Substitutions in a minibinder against a bacterial ankyrin repeat protein

The target is a bacterial ankyrin repeat domain-containing protein.

Target sequence: MARTLLEHGADPNAQVTNWSASRRASSDWHFHPALVGAAPFWLAARFIQPATMRLLVNHGADPLFVHHADYIGAEGTFGTVQRMEKTTALMAAVGMGGPRRMRAYIDPSPSEVEALTLEAVKLAVELGIDTKAEDQEGRTAADAARYESVVEYLVTNRSRR

Starting binder sequence: HHYMSEPQAILHSYVESLLKKGRIDESVADEMFELIFNSDDPLDELSKKVVKILEESIARANQ

Here is the predicted structure of the unmutated complex.
């Protein structure tokens, strides 16, 4: 269980590092560059894993962590561009942060995606993530949400102000 | 290119933190990384396998 590793002193907020091939016998894998620097709670939200989000926060993960990604991304067929992203775990839950396609990410069925998204969003809001927070382009989670159920929830449950 | 899954990323960060804190040595960490990077298991199953390596390393250290 991941809980056992935390009990042995693993940092529940340990950020993803850029993995080096020198540590491995196999050099053909790495983190997606947009994930470098992400904390575990943000990652669980980005992959719409509410059970994992609950487990992590119960073991001291910071739900208010803000992911600051700084990486070279693709632009067009042959180009690259500097990408600087600033996203909450609530934004991550609605699919903000990094490119839509992350090779190792496996989507559930469409109905499962909506249900998991809504559950992850509800948990993030209940844990105090600001629904009005804006990413690097001034967008909120509600602006990016693709499901009417998620938009309705976010509008109904806006942060205090 | 082969990008790691969410379970692999989380467990990698946990193992790195144990290594940096000196709770495991590089040899044990490398065994854990090899297991993590060659697995498509969900987080719970992959965690069990990593924990087994940790527990075995502690048992050896206590001999």
């Amino acid at each position: 269980m991941a809980r056992t590793l935390l009990e042995h002193g693993a940092d529940p907020n340990a950020q993803v590092t850029n993995w080096s091939a020198s540590r491995r016998a196999s050099s053909d894998w790495h983190f997606h560059p947009a994930l470098v620097g992400a904390a575990p709670f943000w990652l669980a939200a980005r992959f719409i894993q509410p059970a994992t989000m609950r487990l992590l926060v119960n073991h001291g993960a910071d739900p208010l962590f803000v992911h600051h990604a700084d990486y070279i991304g693709a632009e067009g067929t042959f180009g690259t561009v500097q990408r600087m992203e600033k996203t909450t775990a609530l934004m991550a839950a609605v699919g903000m942060g990094g490119p839509r396609r992350m090779r190792a990410y496996i989507d559930p069925s469409p109905s499962e995606v909506e249900a998991l998204t809504l559950e992850a969003v509800k948990l993030a809001v209940e844990l105090g993530i600001d629904t009005k927070a804006e990413d690097q382009e001034g967008r909120t989670a509600a602006d990016a949400a693709r499901y009417e159920s998620v938009v309705e929830y976010l509008v109904t449950n806006r942060s205090r102000r | 290119h082969h990008y790691m899954s969410e379970p692999q990323a989380i467990l990698h960060s946990y193992v790195e933190s144990l290594l940096k804190k000196g709770r495991i040595d590089e040899s044990v960490a490398d065994e854990m990384f090899e297991l993590i990077f060659n697995s498509d298991d969900p987080l719970d199953e992959l965690s069990k396998k990593v924990v087994k390596i940790l527990e075995e390393s502690i048992a050896r250290a206590n001999q």

Every structure and every effect on binding described here is computed by a model that predicts complexes and rates their interfaces, and none is measured.

With the starting binder as the template, what happens on changing I to W at position 10 and L to I at position 54? The predicted effect is negative. In the template, I10 rests against target P40 and L43, and L54 against target H8. Tryptophan may be too large for that nonpolar patch, but the variant cannot be placed reliably on the target, and either substitution could be responsible.

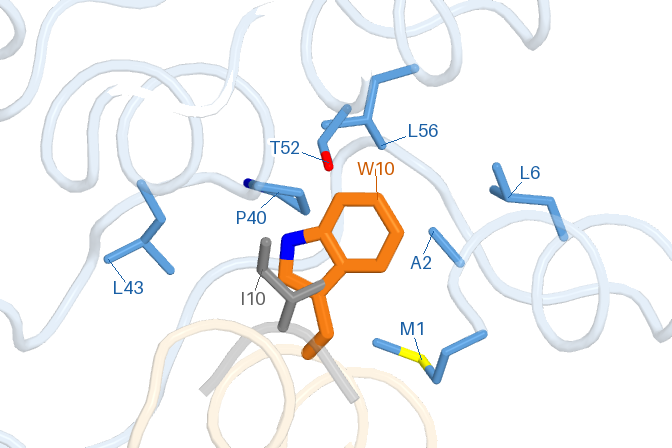
I to W at position 10 near target P40 and L43, with the old side chain gray, the new one orange and target residues blue. These views use one predicted model apiece and draw its polar contacts as dashes; the discussion ignores those that don't recur across predictions.

How does the binder fare with Y to L at position 3, M to N at 4, D to Q at 30 and S to F at 47? It underperforms in silico. Binder Y3 and M4 lie along the target loop from W29 to H32, D30 grazes target R23, and S47 hydrogen-bonds to the backbone of target A2. No dependable arrangement emerges for the variant. Polar asparagine may be a poor replacement for methionine against the rings of target W29 and F31.

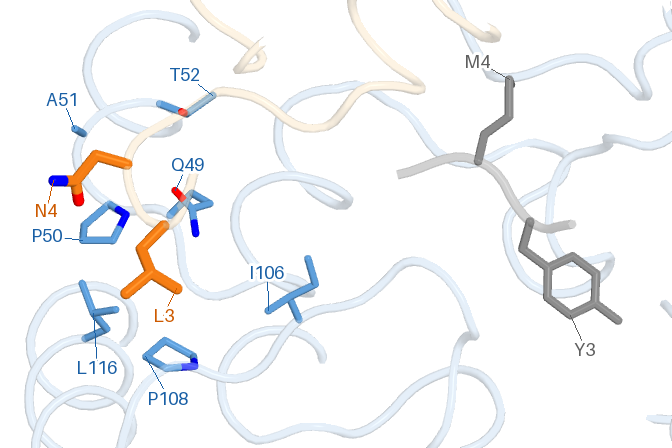
Y to L at position 3 and M to N at 4, overlaid on the template's pose, with target Q49, P50 and I106.

What follows from I to R at position 10 with F to G at 33? The pair is predicted to destabilize the complex, and the new contacts are uncertain. Arginine would bring a charge to where isoleucine meets the nonpolar target P40 and L43. Glycine removes the ring that lies against target R24 and tends to loosen helices, so both are plausible causes.

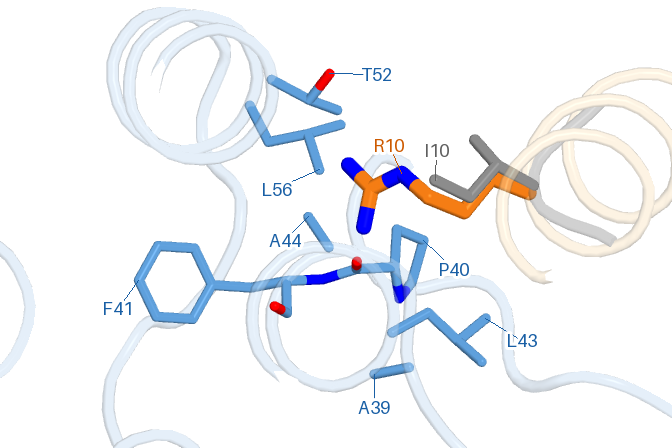
I to R at position 10, overlaid on the template's pose, with target P40, L43 and A44.

Where does a trial of L to S at position 18 and F to I at 37 stand? It is inferior by the score. Binder L18 covers target H8, G9 and A10, while F37 leans on target W29. Both replacements are smaller and may bury less surface, though there is no trustworthy model of the new complex to confirm this.

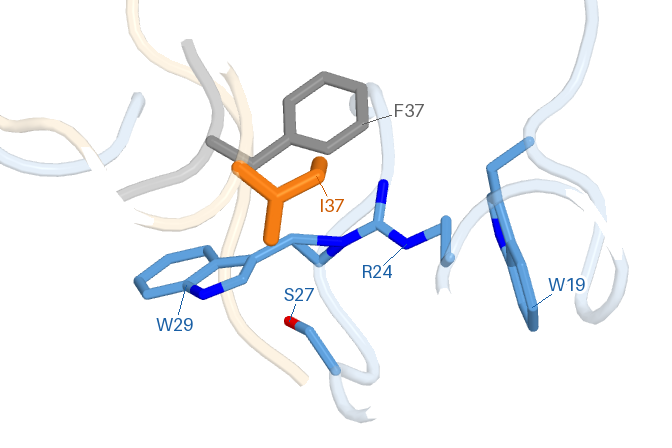
F to I at position 37, with target W19, R24 and W29.

What about K to H at position 21, E to R at 34, F to Y at 37 and D to N at 44? Their predicted effect is negative, and the binder's placement becomes uncertain. In the template, K21 hydrogen-bonds to the backbone of target G9, E34 forms a salt bridge with target R24, F37 meets target W29, and D44 brushes target M1. Reversing the charge at 34 could turn attraction into repulsion, but it is not tested alone.

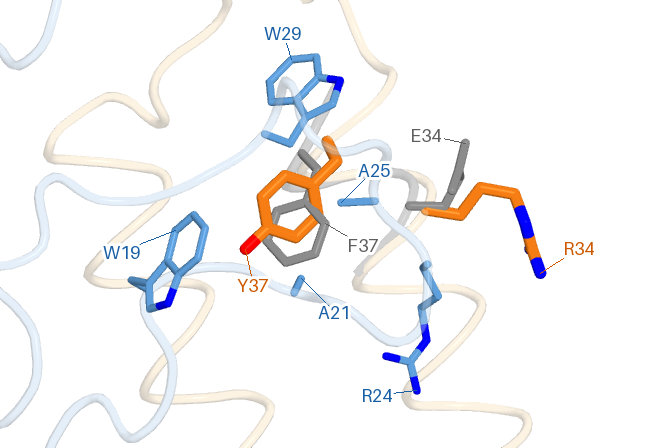
F to Y at position 37 and E to R at 34, with target R24 and W29.

How do M to F at position 4 and S to Y at 13 compare with the template? They underperform in silico. Binder M4 fits against target W29 and F31, and S13 against target A14. Rigid aromatic rings may be harder to accommodate at these sites, although the variant's geometry is too uncertain to show it.

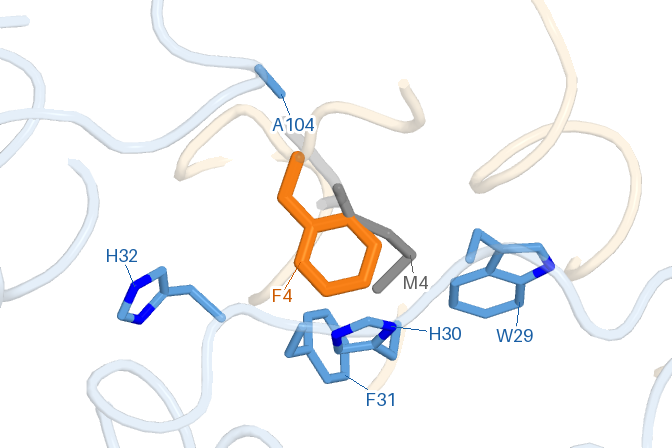
M to F at position 4, overlaid on the template's pose, with target W29, H30 and F31.

What if S to Y at position 13 is paired instead with F to I at 37? This combination is also inferior by the score. The original residues touch target A14 and W29 respectively, and their replacements have no reliable contacts. Each substitution has now appeared in two losing variants, which casts suspicion on both without isolating either.

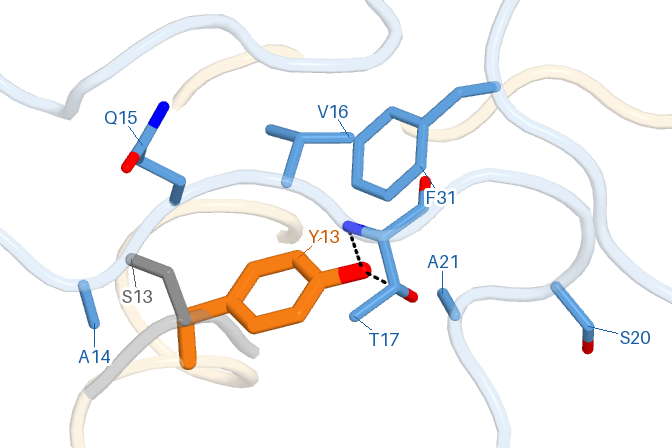
S to Y at position 13, with target A14, Q15 and V16.

What comes of S to H at position 17 and V to L at 50? The trial is predicted to destabilize the complex. Binder S17 hydrogen-bonds to the backbone of target D11, and V50 touches target L5. Such a bond depends on reach and angle, which histidine may not reproduce, but the variant settles into no clear binding mode.

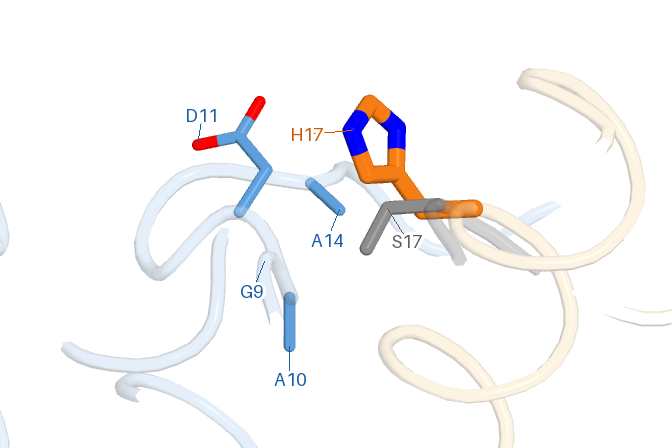
S to H at position 17, with target G9, A10 and D11.

How does the binder respond to F to Y at position 33, E to D at 34, F to V at 37 and S to K at 47? It underperforms in silico, so the starting design remains the template. There, F33 and E34 engage target R24, F37 meets target W29, and S47 sits by target M1 and A2. The shorter aspartate and valine might fall short of their partners, though without a credible placement the cause stays open.

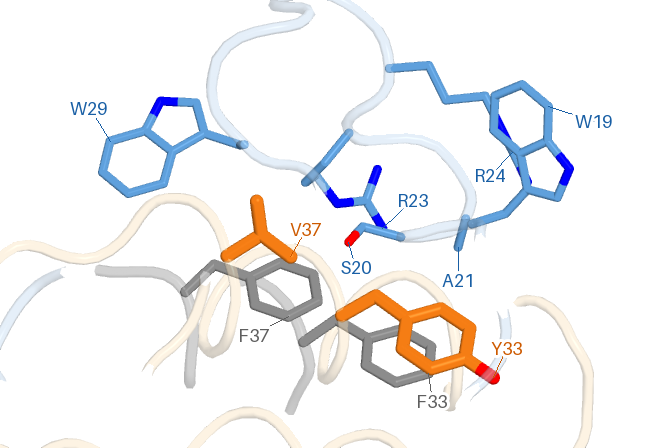
F to V at position 37 and F to Y at 33, with target R24 and W29.

What is the effect of S to P at position 5 with Y to F at 14? The pair is predicted to stabilize the complex, and the variant becomes the template. Neither residue at 5 keeps a steady hold on the target. Binder F14 retains the tyrosine's contacts with target L5, L6, A10 and P40, and trades target D11 and P12 for A2 and L56. Binder I10 also gains target A44, while S47 loses its hydrogen bond. Removing the hydroxyl plausibly suits this hydrophobic pocket, though proline could contribute by stiffening the loop before the first helix.

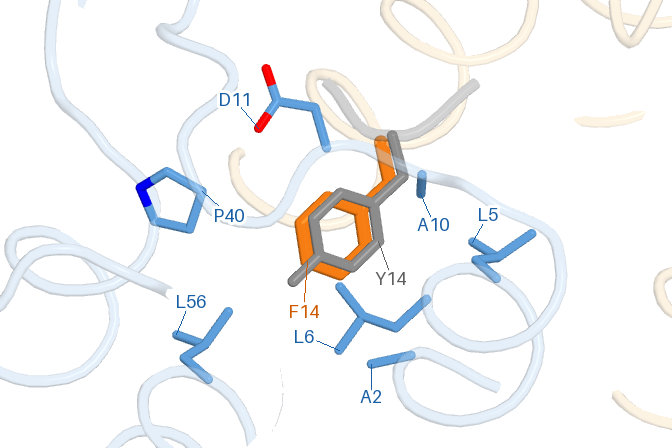
Y to F at position 14, among target L5, L6, A10, P40 and L56.

What do S to W at position 17, F to Y at 33, S to Y at 47 and E to S at 55 do together? The predicted effect is strongly negative, with no convincing docked arrangement. Template residues 33, 47 and 55 only skim the target, whereas S17 lies against target D11 and bonds to its backbone. Putting tryptophan in that close polar contact is a likely, but unproven, cause.

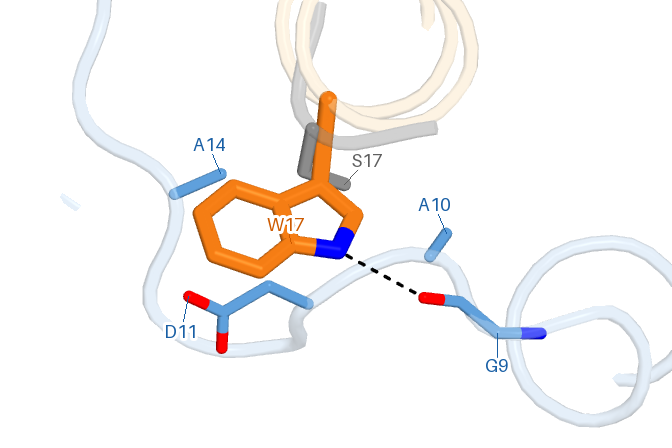
S to W at position 17, with target A10, D11 and A14.

How do R to Y at position 23 and V to L at 51 fare? The variant is inferior by the score. Binder R23 hydrogen-bonds to the backbone of target H8, whereas Y23 simply rests on target G9. L51 touches target T4 as valine does, and binder E34 gains contact with target R24. The lost hydrogen bond seems the likeliest cost, since arginine suits the exposed carbonyls at the end of a helix.

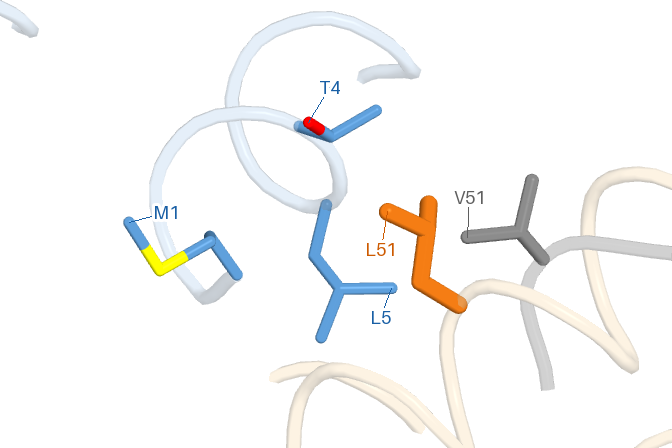
V to L at position 51, with target M1, T4 and L5.

What happens with Q to S at position 8 and F to M at 37? This variant outperforms the template in silico and replaces it. Binder S8 meets target M102, where glutamine has no lasting contact, and residue 37 moves from target A21 and W29 to H30 and F31. The binder shifts, so that its P5 backbone bonds to target Q49 and its E6 to the backbone of target M1. Flexible methionine and compact serine may permit a better seating, but their contributions cannot be separated.

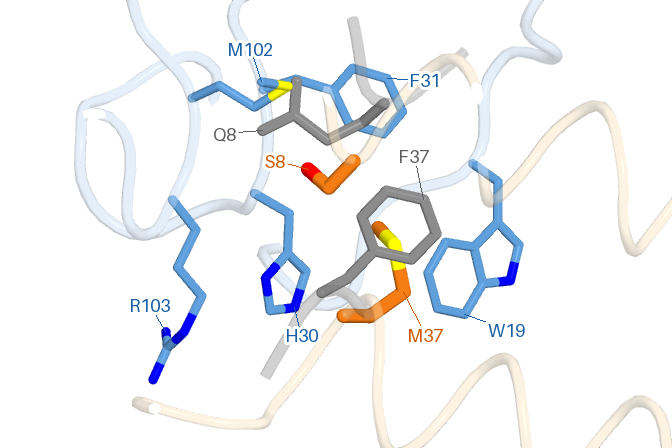
F to M at position 37 and Q to S at 8, with the old binder overlaid on the new pose, near target H30, F31 and M102.

What results from P to I at position 7 and S to M at 13? They are predicted to destabilize the complex greatly. Binder P7 nestles against target F47, Q49 and M102, while I7 only grazes target T52. M13 adds contact with target Q15 and P40 but lacks serine's bond to the backbone of target A14, and the bonds from binder P5 to target Q49 and from binder E6 to target M1 disappear. Losing the proline's fit may outweigh the extra packing at 13.

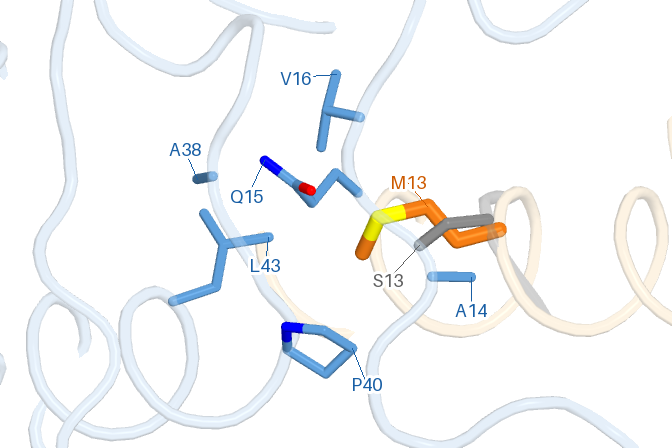
S to M at position 13, with target A14, Q15, V16 and P40.

And what of P to L at position 7 with S to Y at 13? The result is far inferior by the score. Binder L7 reaches target L43 and F47, and Y13 meets target V16 and F31 while bonding to the backbone of target N18. Yet the binder shifts, and its P5 and E6 again lose their bonds to target Q49 and M1. Both trials that replace P7 fare badly, suggesting that it helps seat the start of the helix, though both also alter position 13.

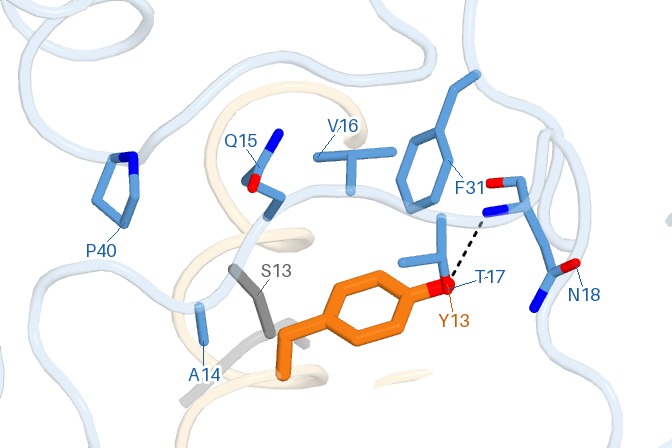
S to Y at position 13, with target V16, N18 and F31.

How does a trial of Y to E at position 3, E to P at 6, S to L at 13 and S to T at 47 turn out? The predicted effect is positive, and all four enter the template. Binder E3 touches target H32, where tyrosine by now has no steady partner. Position 6 gives up hydrogen bonds to target M1 and A2 to lie against target L35, F47 and M102. L13 loses serine's bond but covers target A14, Q15, V16 and P40, and T47 contacts target A2 as well as M1.

As the binder repositions, its H2 pairs backbone to backbone with target D28 and touches target W29, and its H1 meets target H30. Binder P5 and P7 let go of target Q49, and P7 of target M102. Added nonpolar packing and loop pairing plausibly repay these losses, with no single substitution earning the credit.

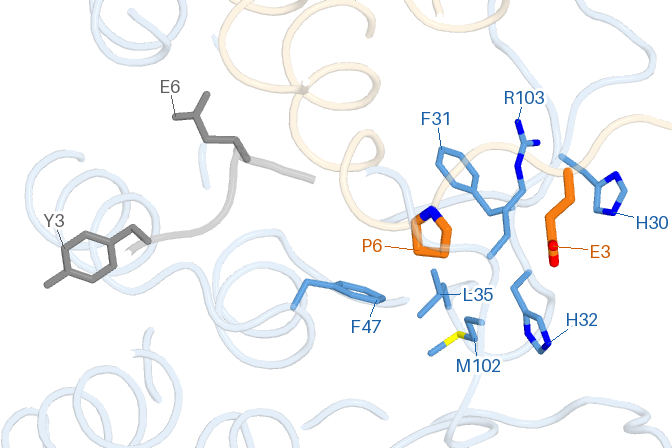
E to P at position 6 and Y to E at 3, with the old binder overlaid on the new pose, near target H32, L35, F47 and M102.

What follows from H to F at position 12 and I to P at 36? The variant underperforms by a wide margin in silico. Residue 12 leaves target F31 for A21 and W29, and P36 meets target D28, where isoleucine has no regular contact. The binder moves, and its H1 and H2 lose their newly made contacts with the target loop. Proline within the second helix may distort it, or phenylalanine may favor a seating that disrupts the loop pairing.

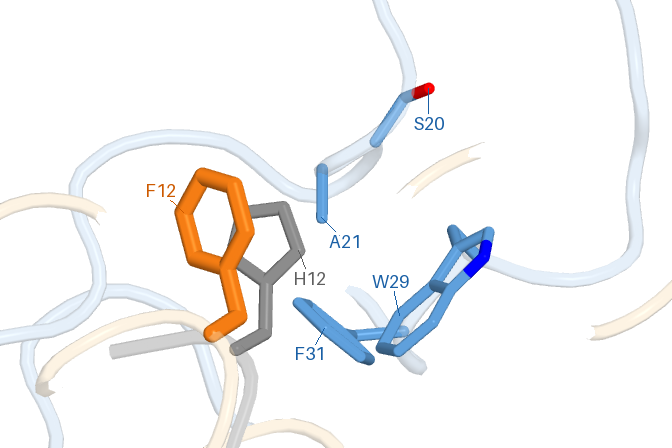
H to F at position 12, with target A21, W29 and F31.

What is the outcome of H to E at position 2, L to I at 13, R to W at 23 and F to L at 33? The set is predicted to destabilize the complex severely. Binder I13 keeps leucine's partners and L33 gains target R23, but E2 loses the backbone pairing with target D28 and H30, and W23 merely brushes target H8 instead of bonding to it. In the shifted complex, binder M4 also loses its backbone bond to target H30. The damage therefore seems more likely to come from positions 2 and 23.

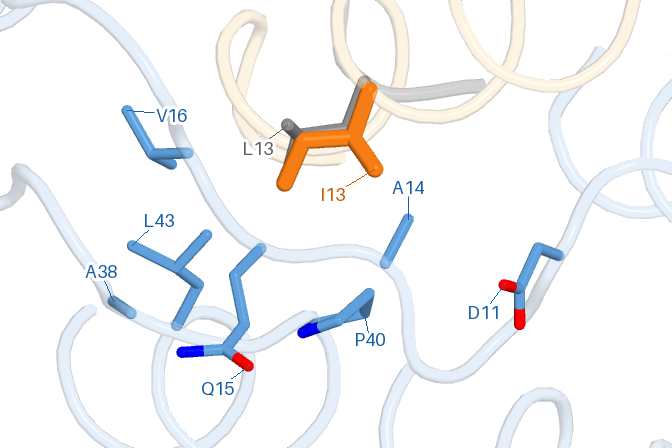
L to I at position 13, with target A14, Q15, V16 and P40.

The best design carries Y to E at position 3, S to P at 5, E to P at 6, Q to S at 8, S to L at 13, Y to F at 14, F to M at 37 and S to T at 47. It is far superior to the start by the score, and its interface is predicted with confidence.

Final binder sequence: HHEMPPPSAILHLFVESLLKKGRIDESVADEMFELIMNSDDPLDELTKKVVKILEESIARANQ

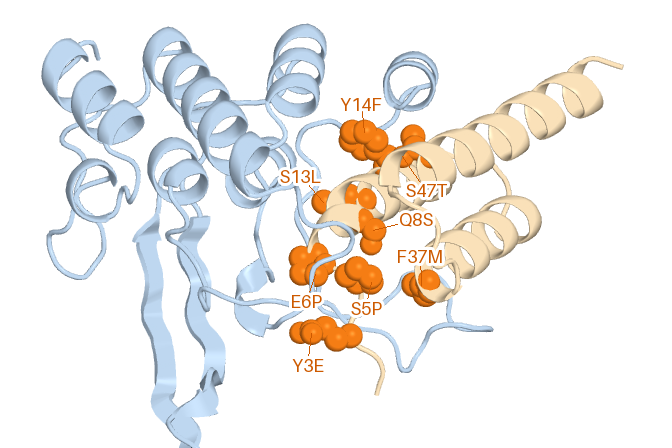
The whole final complex, with the target pale blue, the binder pale orange and side chains that differ from the start as orange spheres.

The predictions favor a binder whose first helix presents a nonpolar face: prolines at 6 and 7 against target F47, isoleucine at 10 against target P40, L43 and A44, leucine at 13 over target A14 to V16, and phenylalanine at 14 among target L5, L6 and L56. Ahead of that helix, they favor histidine at 2 and methionine at 4, which pair their backbones with the target's D28 to H30 stretch and lie against its W29, as does methionine at 37. Further along, binder S17, K21 and R23 supply hydrogen bonds to the target backbone at D11, G9 and H8, beside the packing of binder L18. The third helix covers the target's N-terminal stretch, with a small threonine at 47 and aliphatic residues at 51, 54 and 58.

Since substitutions always come in groups, the warnings are inferences. The predictions disfavor variants with tryptophan or arginine at 10, tyrosine at 13, aromatic rings at 17 or 23, large side chains at 47, isoleucine, valine or tyrosine at 37, or proline within the second helix, as well as those that replace P7 or pull the binder's N-terminal loop away from the target.